# Fitting a nanobody to a helical face of a *Porphyromonas macacae* protein

Two helical stretches form the surface this nanobody covers on a Zn-ribbon-containing, possibly RNA-binding protein from *Porphyromonas macacae*. Proline, phenylalanine and aliphatic side chains lie there among polar and charged ones.

Target sequence: MRRAEPQRLGDVLDEWLTNEPELHERLMEAKLLQILPTALGPFEKFIAKKYVRDGILYLRMHSAAARQQLMTIREELRQKLNEQVGVELLRDIDIR

Starting nanobody: EVQLVESGGGLVQAGGSLRLSCVASGIISKLKAMAWYRQPPGNERDWVATILNGWTAYADSVKGRFTVSRDNAKNTLYLQMNSLEPEDTATYYCWDMLKFIWGQGTLVTVSS

Predicted structure:
């Protein structure tokens, strides 16, 4: 076939991800961390450390005031982040 | 279905003022975590201001000049912009933090 196009990287990753559930989870965690700065908005500048482990998003914060405010929407934020990622990745958000 | 529609943009002289509005359709109780962003021509979208319940925060470049507020009875978010500078020229977007919904944007042009 003269119309052979380069296989798109996305197509190769989709097939591979179907066969690699742990890799799929790692990629969904990466996706979450990519969208997180926008999701956190002004709280982003108060974040000292952020990472995902065992279905929990850990946020270590510089400011107790910012932490208390973010805590008031913690569960709603968790639900929305899972929706944006497309899977129930987070079972909790740990804000310290 | 929730939608956000910004209005109030336009052309204004430096030193002038504008008030932007963002009207949300849908359930009123969801305006508790809202923000304004702006995208200057040819640049990335930058955070401007946030309101979460009674807490407000502002980017350093707009502190003292811009005020975010909301009227939950009207399901509307406001951005009062005073002492406008040419650097404030951008398309302004409202954003719902909990629903991840952006408005379509309203253009503000500040001439010197």
């Amino acid at each position: 076939m003269r119309r052979a196009e380069p296989q798109r990287l996305g197509d190769v990753l989709d097939e591979w991800l179907t066969n690699e559930p742990e890799l799929h989870e790692r990629l969904m965690e990466a996706k979450l961390l990519q969208i997180l700065p926008t999701a956190l908005g002004p709280f982003e500048k108060f974040i000292a450390k952020k990472y995902v482990r065992d279905g929990i998003l850990y946020l270590r914060m510089h400011s107790a005031a910012a932490r208390q405010q973010l805590m008031t929407i913690r569960e709603e934020l968790r639900q929305k982040l899972n929706e944006q990622v497309g899977v129930e990745l987070l079972r909790d958000i740990d804000i310290r | 279905e929730v939608q956000l529609v910004e209005s109030g943009g336009g052309l204004v002289q430096a030193g002038g003022s504008l008030r932007l509005s963002c009207v949300a359709s849908g359930i009123i109780s969801k305006l508790k975590a809202m923000a304004w962003y702006r995208q200057p021509p040819g640049n990335e979208r930058d955070w401007v201001a946030t309101i979460l319940n009674g807490w407000t925060a502002y980017a350093d470049s707009v502190k003292g000049r811009f005020t975010v507020s909301r009227d939950n009875a009207k399901n509307t978010l406001y951005l009062q912009m005073n002492s406008l500078e040419p650097e404030d020229t951008a398309t302004y977007y409202c954003w719902d933090m909990l629903k991840f919904i952006w408005g379509q944007g309203t253009l503000v042009t500040v001439s010197s």

Numbering runs sequentially along each chain and follows no antibody scheme. Mutations are always in the binder, and the residues they contact are the target's. All structures and effects on binding are computed predictions, with no experiment behind them. Each variant is compared with the reference, the best design so far.

## Met97→Leu, Leu98→Tyr and Phe100→Gln

In the binder's CDR3, Met97 lies against target Leu40, Phe43 and Ile73, Leu98 against Ile73 and Glu76, and Phe100 against Ala39, Lys80 and Gln84. Replacing all three is predicted to weaken binding. No reliable pose emerges, so the cause remains open.

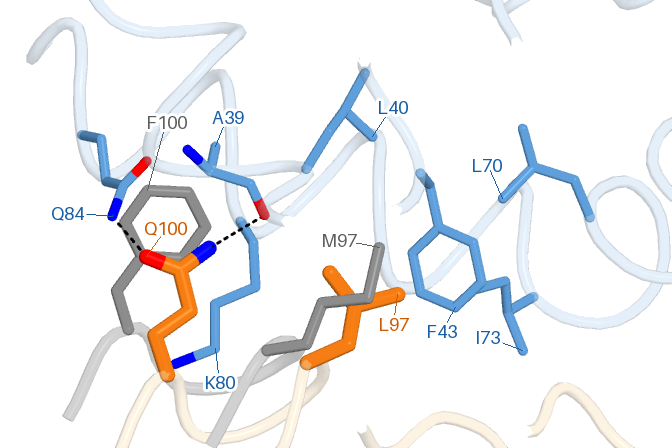
Met97→Leu and Phe100→Gln near target Phe43, Ile73 and Lys80, with old side chains gray, new ones orange and target residues blue. These views use one predicted model apiece and draw its polar contacts as dashes; only those that persist from model to model count as bonds in the text.

## Thr50→Ala

Thr50 in CDR2 rests on target Pro42. The alanine variant is predicted to bind more tightly and becomes the reference. Ala50 reaches both Pro42 and Phe43, while binder Ala35 and Tyr37 gain contact with Pro42, and binder Trp55 with Phe46. A smaller, nonpolar side chain probably lets the surfaces settle closer.

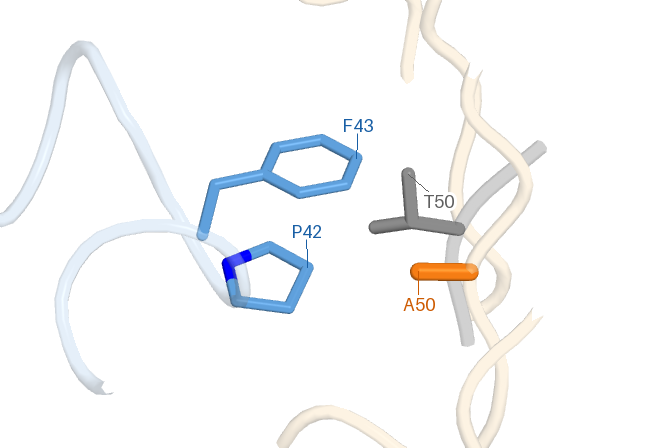
Thr50→Ala beside target Pro42 and Phe43.

## Ile51→Phe, Leu52→Ser and Leu98→Asn

In CDR2, Ile51 only grazes target Phe43, whereas Leu52 nestles among Phe43, Gln69, Leu70 and Ile73. Binder Leu98 meets Ile73 and Glu76. Predicted binding is greatly reduced. The variant cannot be placed confidently, possibly because two leucines give way to polar residues.

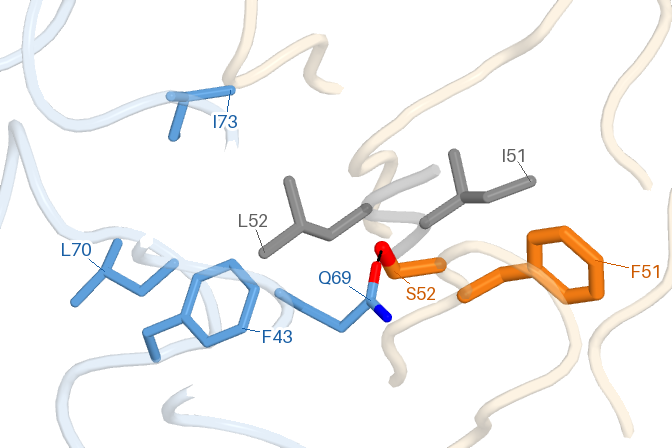
Leu52→Ser and Ile51→Phe with target Phe43, Gln69, Leu70 and Ile73.

## Leu52→Phe, Asn53→Arg and Trp95→Thr

Leu52 spans both target stretches, its neighbour Asn53 hydrogen-bonds to Gln69 and Thr72, and Trp95 in CDR3 covers Ala39, Gly41 and Pro42. These mutations are expected to hurt badly. The pose is uncertain, but crowding in CDR2 and loss of the tryptophan ring are both plausible causes.

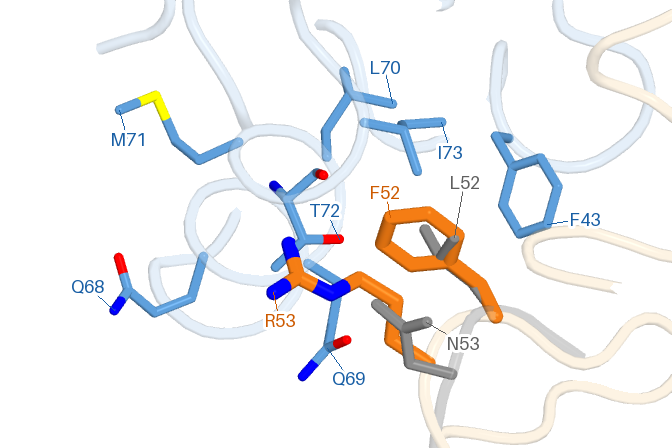
Leu52→Phe and Asn53→Arg, overlaid on the reference pose, near target Phe43, Gln69 and Thr72.

## Lys32→Leu, Ile51→Val and Leu52→Ser

Lys32 in CDR1 touches target Ile73 and forms a salt bridge with Glu76. Binder Ile51 skims Phe43, which Leu52 contacts fully. The variant is predicted to bind much more weakly and lacks a dependable pose. Losing either the charge pair or the leucine's packing could be responsible.

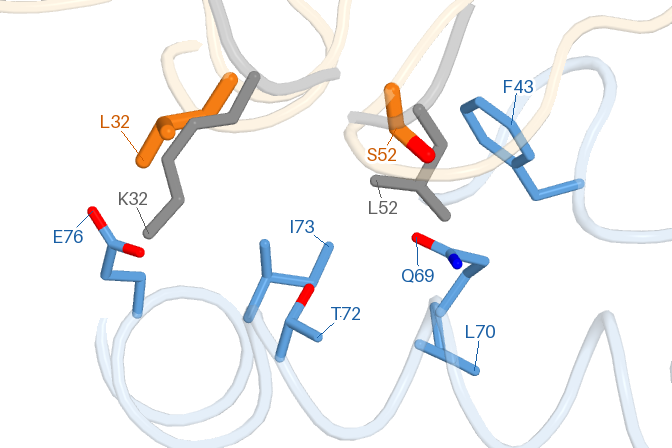
Leu52→Ser and Lys32→Leu, overlaid on the reference pose, near target Phe43, Ile73 and Glu76.

## Ala33→Gly, Leu52→Val and Phe100→Tyr

Ala33 in CDR1 brushes target Ile73, a partner of Leu52, while Phe100 lies along Thr38, Ala39, Lys80 and Gln84. Predicted binding is sharply reduced, and the complex is poorly defined. Valine may be too short to replace leucine, though its effect cannot be separated from the others.

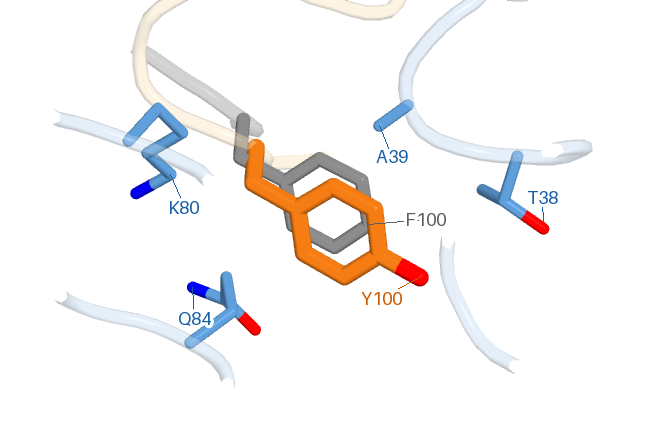
Phe100→Tyr beside target Thr38, Ala39, Lys80 and Gln84.

## Ile51→Asn

Ile51 has only marginal contact with target Phe43. Asparagine here is predicted to weaken binding and leaves the pose uncertain. So small a contact does not explain the loss.

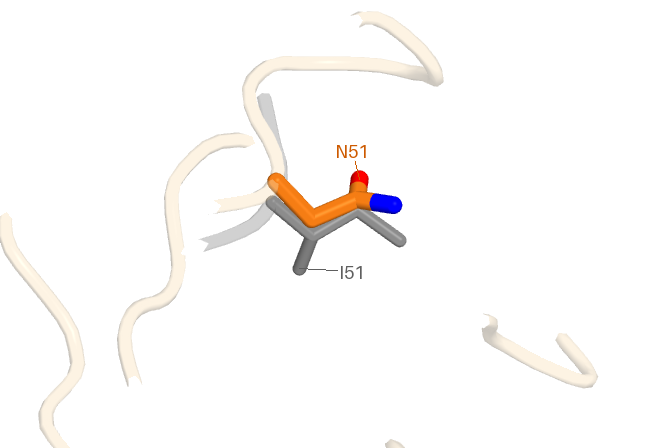
Ile51→Asn, with no target residue close enough to draw.

## Phe100→Thr

The ring of Phe100 leans on target Thr38, Ala39, Lys80 and Gln84. With threonine, predicted binding is greatly improved, and this variant becomes the reference. Thr100 hydrogen-bonds to Lys80, while binder Ala33 gains contact with Phe43 and binder Trp95 with Leu40. A small hydroxyl-bearing residue seems to suit this partly polar spot, and may let the rest of the binder seat better.

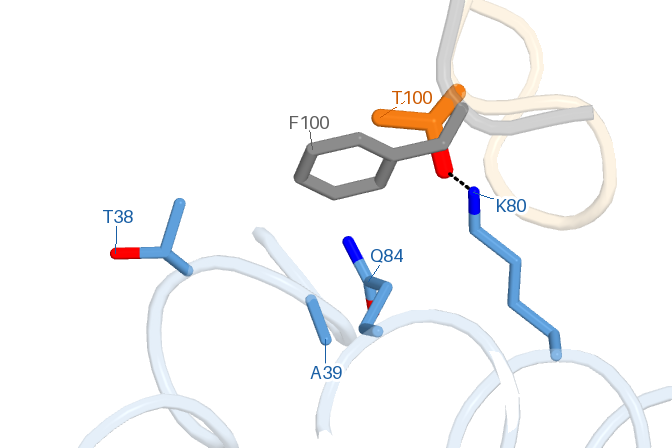
Phe100→Thr beside target Thr38, Ala39, Lys80 and Gln84.

## Gly54→Asp

Gly54 in CDR2 scarcely reaches target Gln69. Predicted binding is essentially unchanged, so the reference stands. Although binder Trp95 gains contact with Phe43, Asp54 stays as peripheral as glycine, which may be why its charge is tolerated.

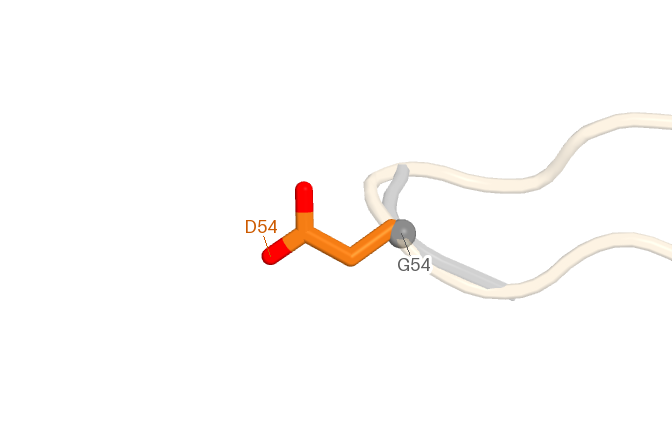
Gly54→Asp, with no target residue near enough to show.

## Trp95→Ser

Trp95 stretches across target Ala39, Leu40, Gly41 and Pro42. Serine is expected to hurt severely. No trustworthy pose remains, suggesting that the broad indole ring supplies packing a small polar residue cannot.

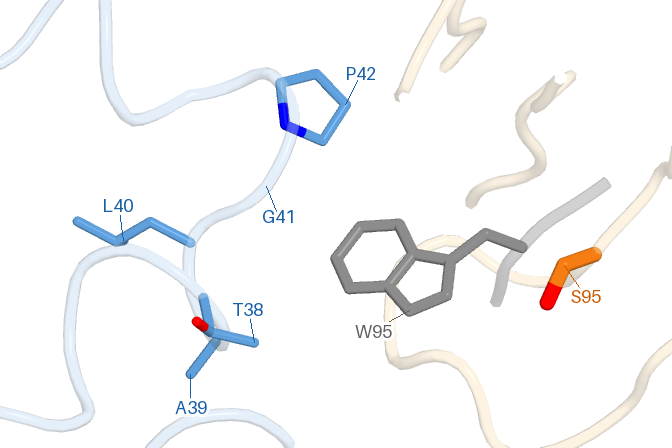
Trp95→Ser against target residues Thr38 through Pro42.

## Ala35→Val, Gly54→Asp and Ala57→Asp

Ala35 in CDR1 touches target Pro42. In CDR2, Gly54 grazes Gln69 and Ala57 meets Phe46. Together the mutations are predicted to strengthen binding, and all three enter the reference.

Val35 reaches both Pro42 and Phe43, Asp57 keeps Phe46 and adds a salt bridge to Lys45, and Asp54 stays peripheral. Binder Met97 gains contact with Lys80, while binder Trp55 loses Ala66 and Trp95 loses Pro42. Fuller packing and charge pairing may both contribute, but neither is isolated here.

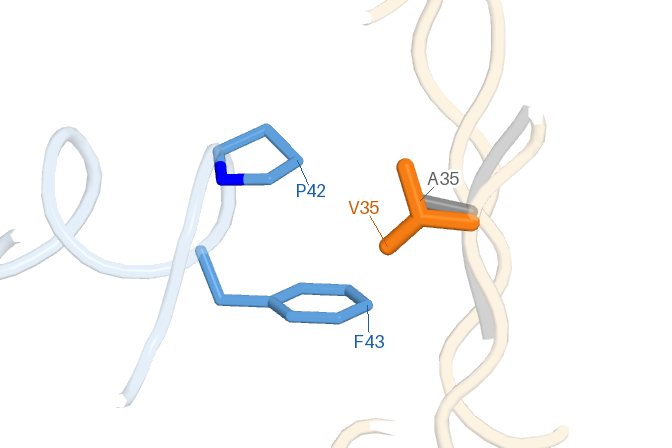
Ala35→Val beside target Pro42 and Phe43.

## Ile51→Tyr, Asn53→Thr and Leu98→Arg

Ile51 skims target Phe43, Asn53 hydrogen-bonds to Thr72 and to Gln69, including its backbone, and Leu98 contacts Ile73 and Glu76. This variant is predicted to bind far more weakly, with no settled pose. Disrupted hydrogen bonds or a positive charge near target Lys80 might be to blame.

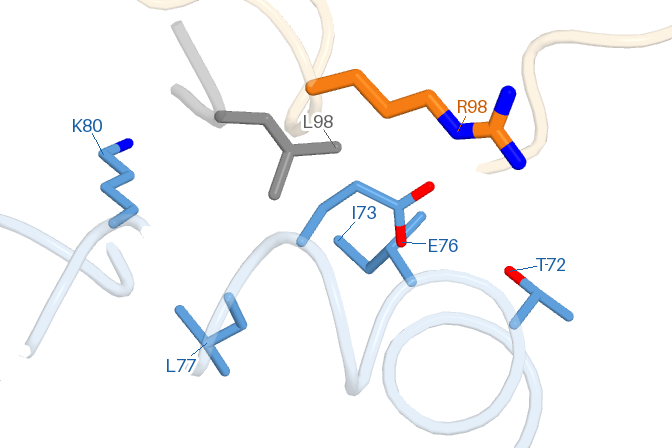
Leu98→Arg near target Ile73, Glu76 and Lys80.

## Thr100→Phe

Thr100 holds a hydrogen bond to target Lys80. Restoring phenylalanine is predicted to weaken binding greatly. The ring regains Ala39, Lys80 and Gln84, but binder Val35 and Ala50 lose Phe43, and Leu52 loses Leu70. Although binder Met97 picks up Ile73, the bulky ring appears to gain local contact at the expense of central packing.

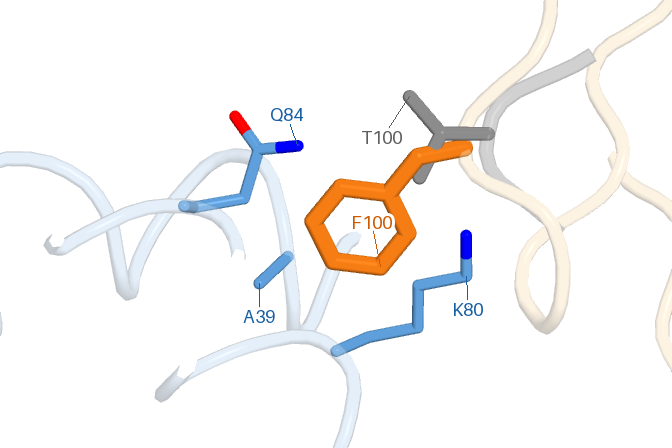
Thr100→Phe beside target Ala39, Lys80 and Gln84.

## Leu52→Ile

Leu52 contacts target Phe43, Gln69, Leu70 and Ile73. With its isomer, predicted binding is greatly reduced. Ile52 retains only Phe43 and Gln69. Elsewhere in the binder, Val35 loses Phe43, framework Trp47 loses Lys45, and Asp57 loses Phe46. Branching closer to the backbone probably spoils the fit, even though size and hydrophobicity are preserved.

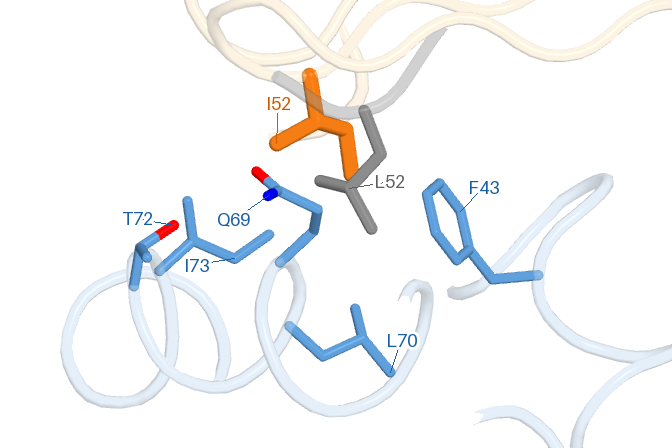
Leu52→Ile among target Phe43, Gln69, Leu70 and Ile73.

## Ile51→Asn in the current reference

Ile51 still makes only glancing contact with target Phe43. This time asparagine leaves predicted binding about the same, and it is not carried forward. Asn51 is equally peripheral, and binder Lys32 adds packing against Glu76. The intervening mutations may help the interface absorb this change.

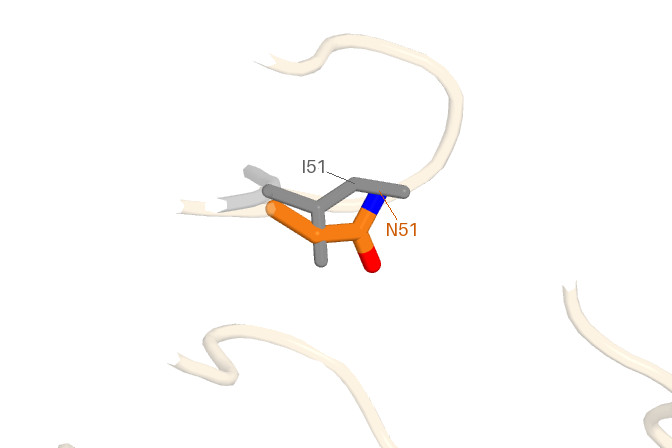
Ile51→Asn, with no target residue within drawing range.

## Leu52→Gln

Leu52 sits against target Gln69 and the hydrophobic Phe43, Leu70 and Ile73. The glutamine variant is predicted to bind much more weakly. It has no convincing pose, probably because burying an amide among mostly nonpolar groups costs hydrogen bonds to water.

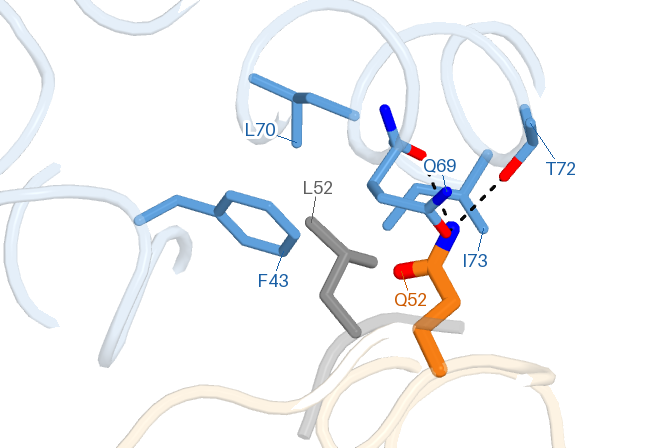
Leu52→Gln among target Phe43, Gln69, Leu70 and Ile73.

## Leu52→Lys, Asp57→Glu and Leu98→Val

Leu52 and Leu98 share target Ile73, while Asp57 pairs with Lys45 and touches Phe46. The combination is expected to hurt greatly, and its placement is unresolved. A charge in the hydrophobic site of Leu52 is a likely cause, though the other mutations may contribute.

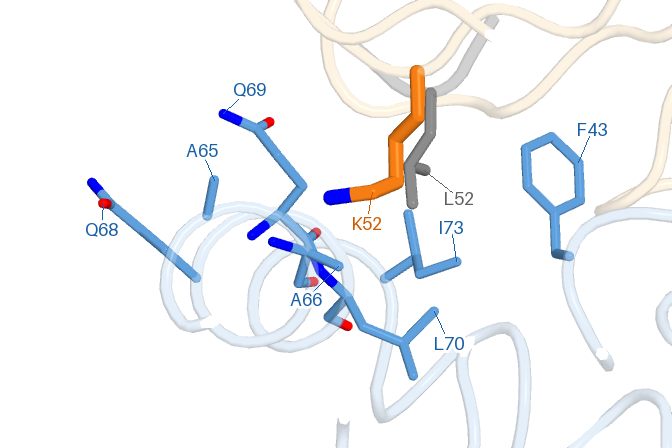
Leu52→Lys, overlaid on the reference pose, near target Phe43, Leu70 and Ile73.

## Asp57→Thr

Asp57 engages target Lys45 and Phe46. Predicted binding is reduced with threonine. Thr57 keeps Phe46 but forfeits the salt bridge, while binder Trp55 regains Ala66 and Met97 loses its packing against Lys80. This suggests that the negative charge is useful.

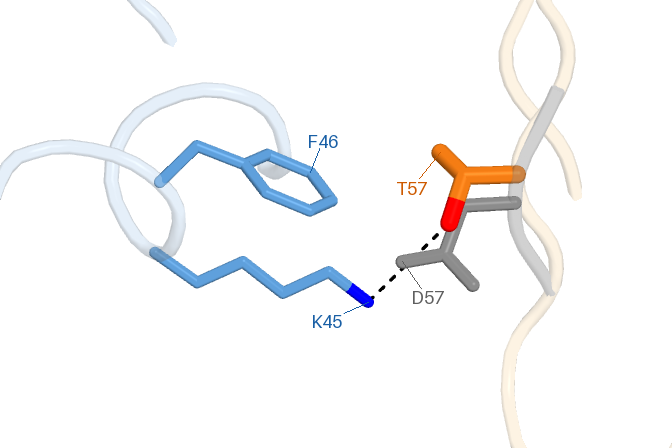
Asp57→Thr beside target Lys45 and Phe46.

## The final design and what the target favors

The best design carries Ala35→Val, Thr50→Ala, Gly54→Asp, Ala57→Asp and Phe100→Thr. It is predicted to bind far more tightly than the starting nanobody, through a confidently modelled interface.

Final sequence: EVQLVESGGGLVQAGGSLRLSCVASGIISKLKAMVWYRQPPGNERDWVAAILNDWTDYADSVKGRFTVSRDNAKNTLYLQMNSLEPEDTATYYCWDMLKTIWGQGTLVTVSS

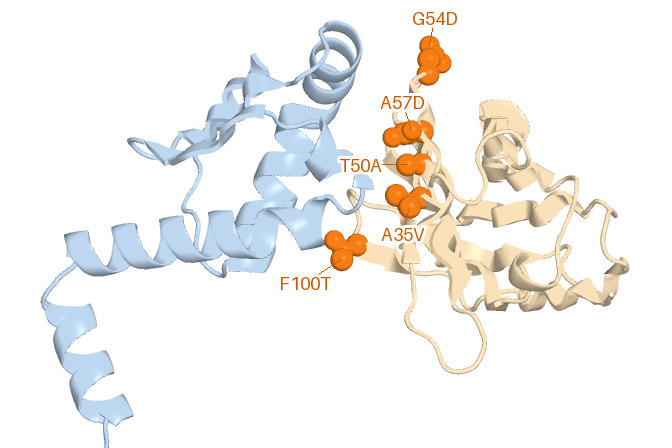
The final complex, with the target pale blue, the binder pale orange and the mutated side chains as orange spheres.

The predictions favor close nonpolar packing around target Pro42, Phe43 and Ile73. In the binder, that means leucine at 52 to span both stretches, tryptophan at 95 over Leu40 and Gly41, and a small alanine at 50. Binder Val35, Met97 and Leu98 extend this surface, although none is tested alone.

Around it, the predictions favor polar partners: binder Thr100 for target Lys80, and Asp57 for Lys45. The modelled interface also retains the salt bridge from binder Lys32 to Glu76 and hydrogen bonds from Asn53 to Gln69 and Thr72. Binder position 54 tolerates aspartate, while tolerance at 51 depends on the surrounding design. The predictions argue against phenylalanine at 100, a small polar residue at 95, and polar or differently branched replacements for Leu52.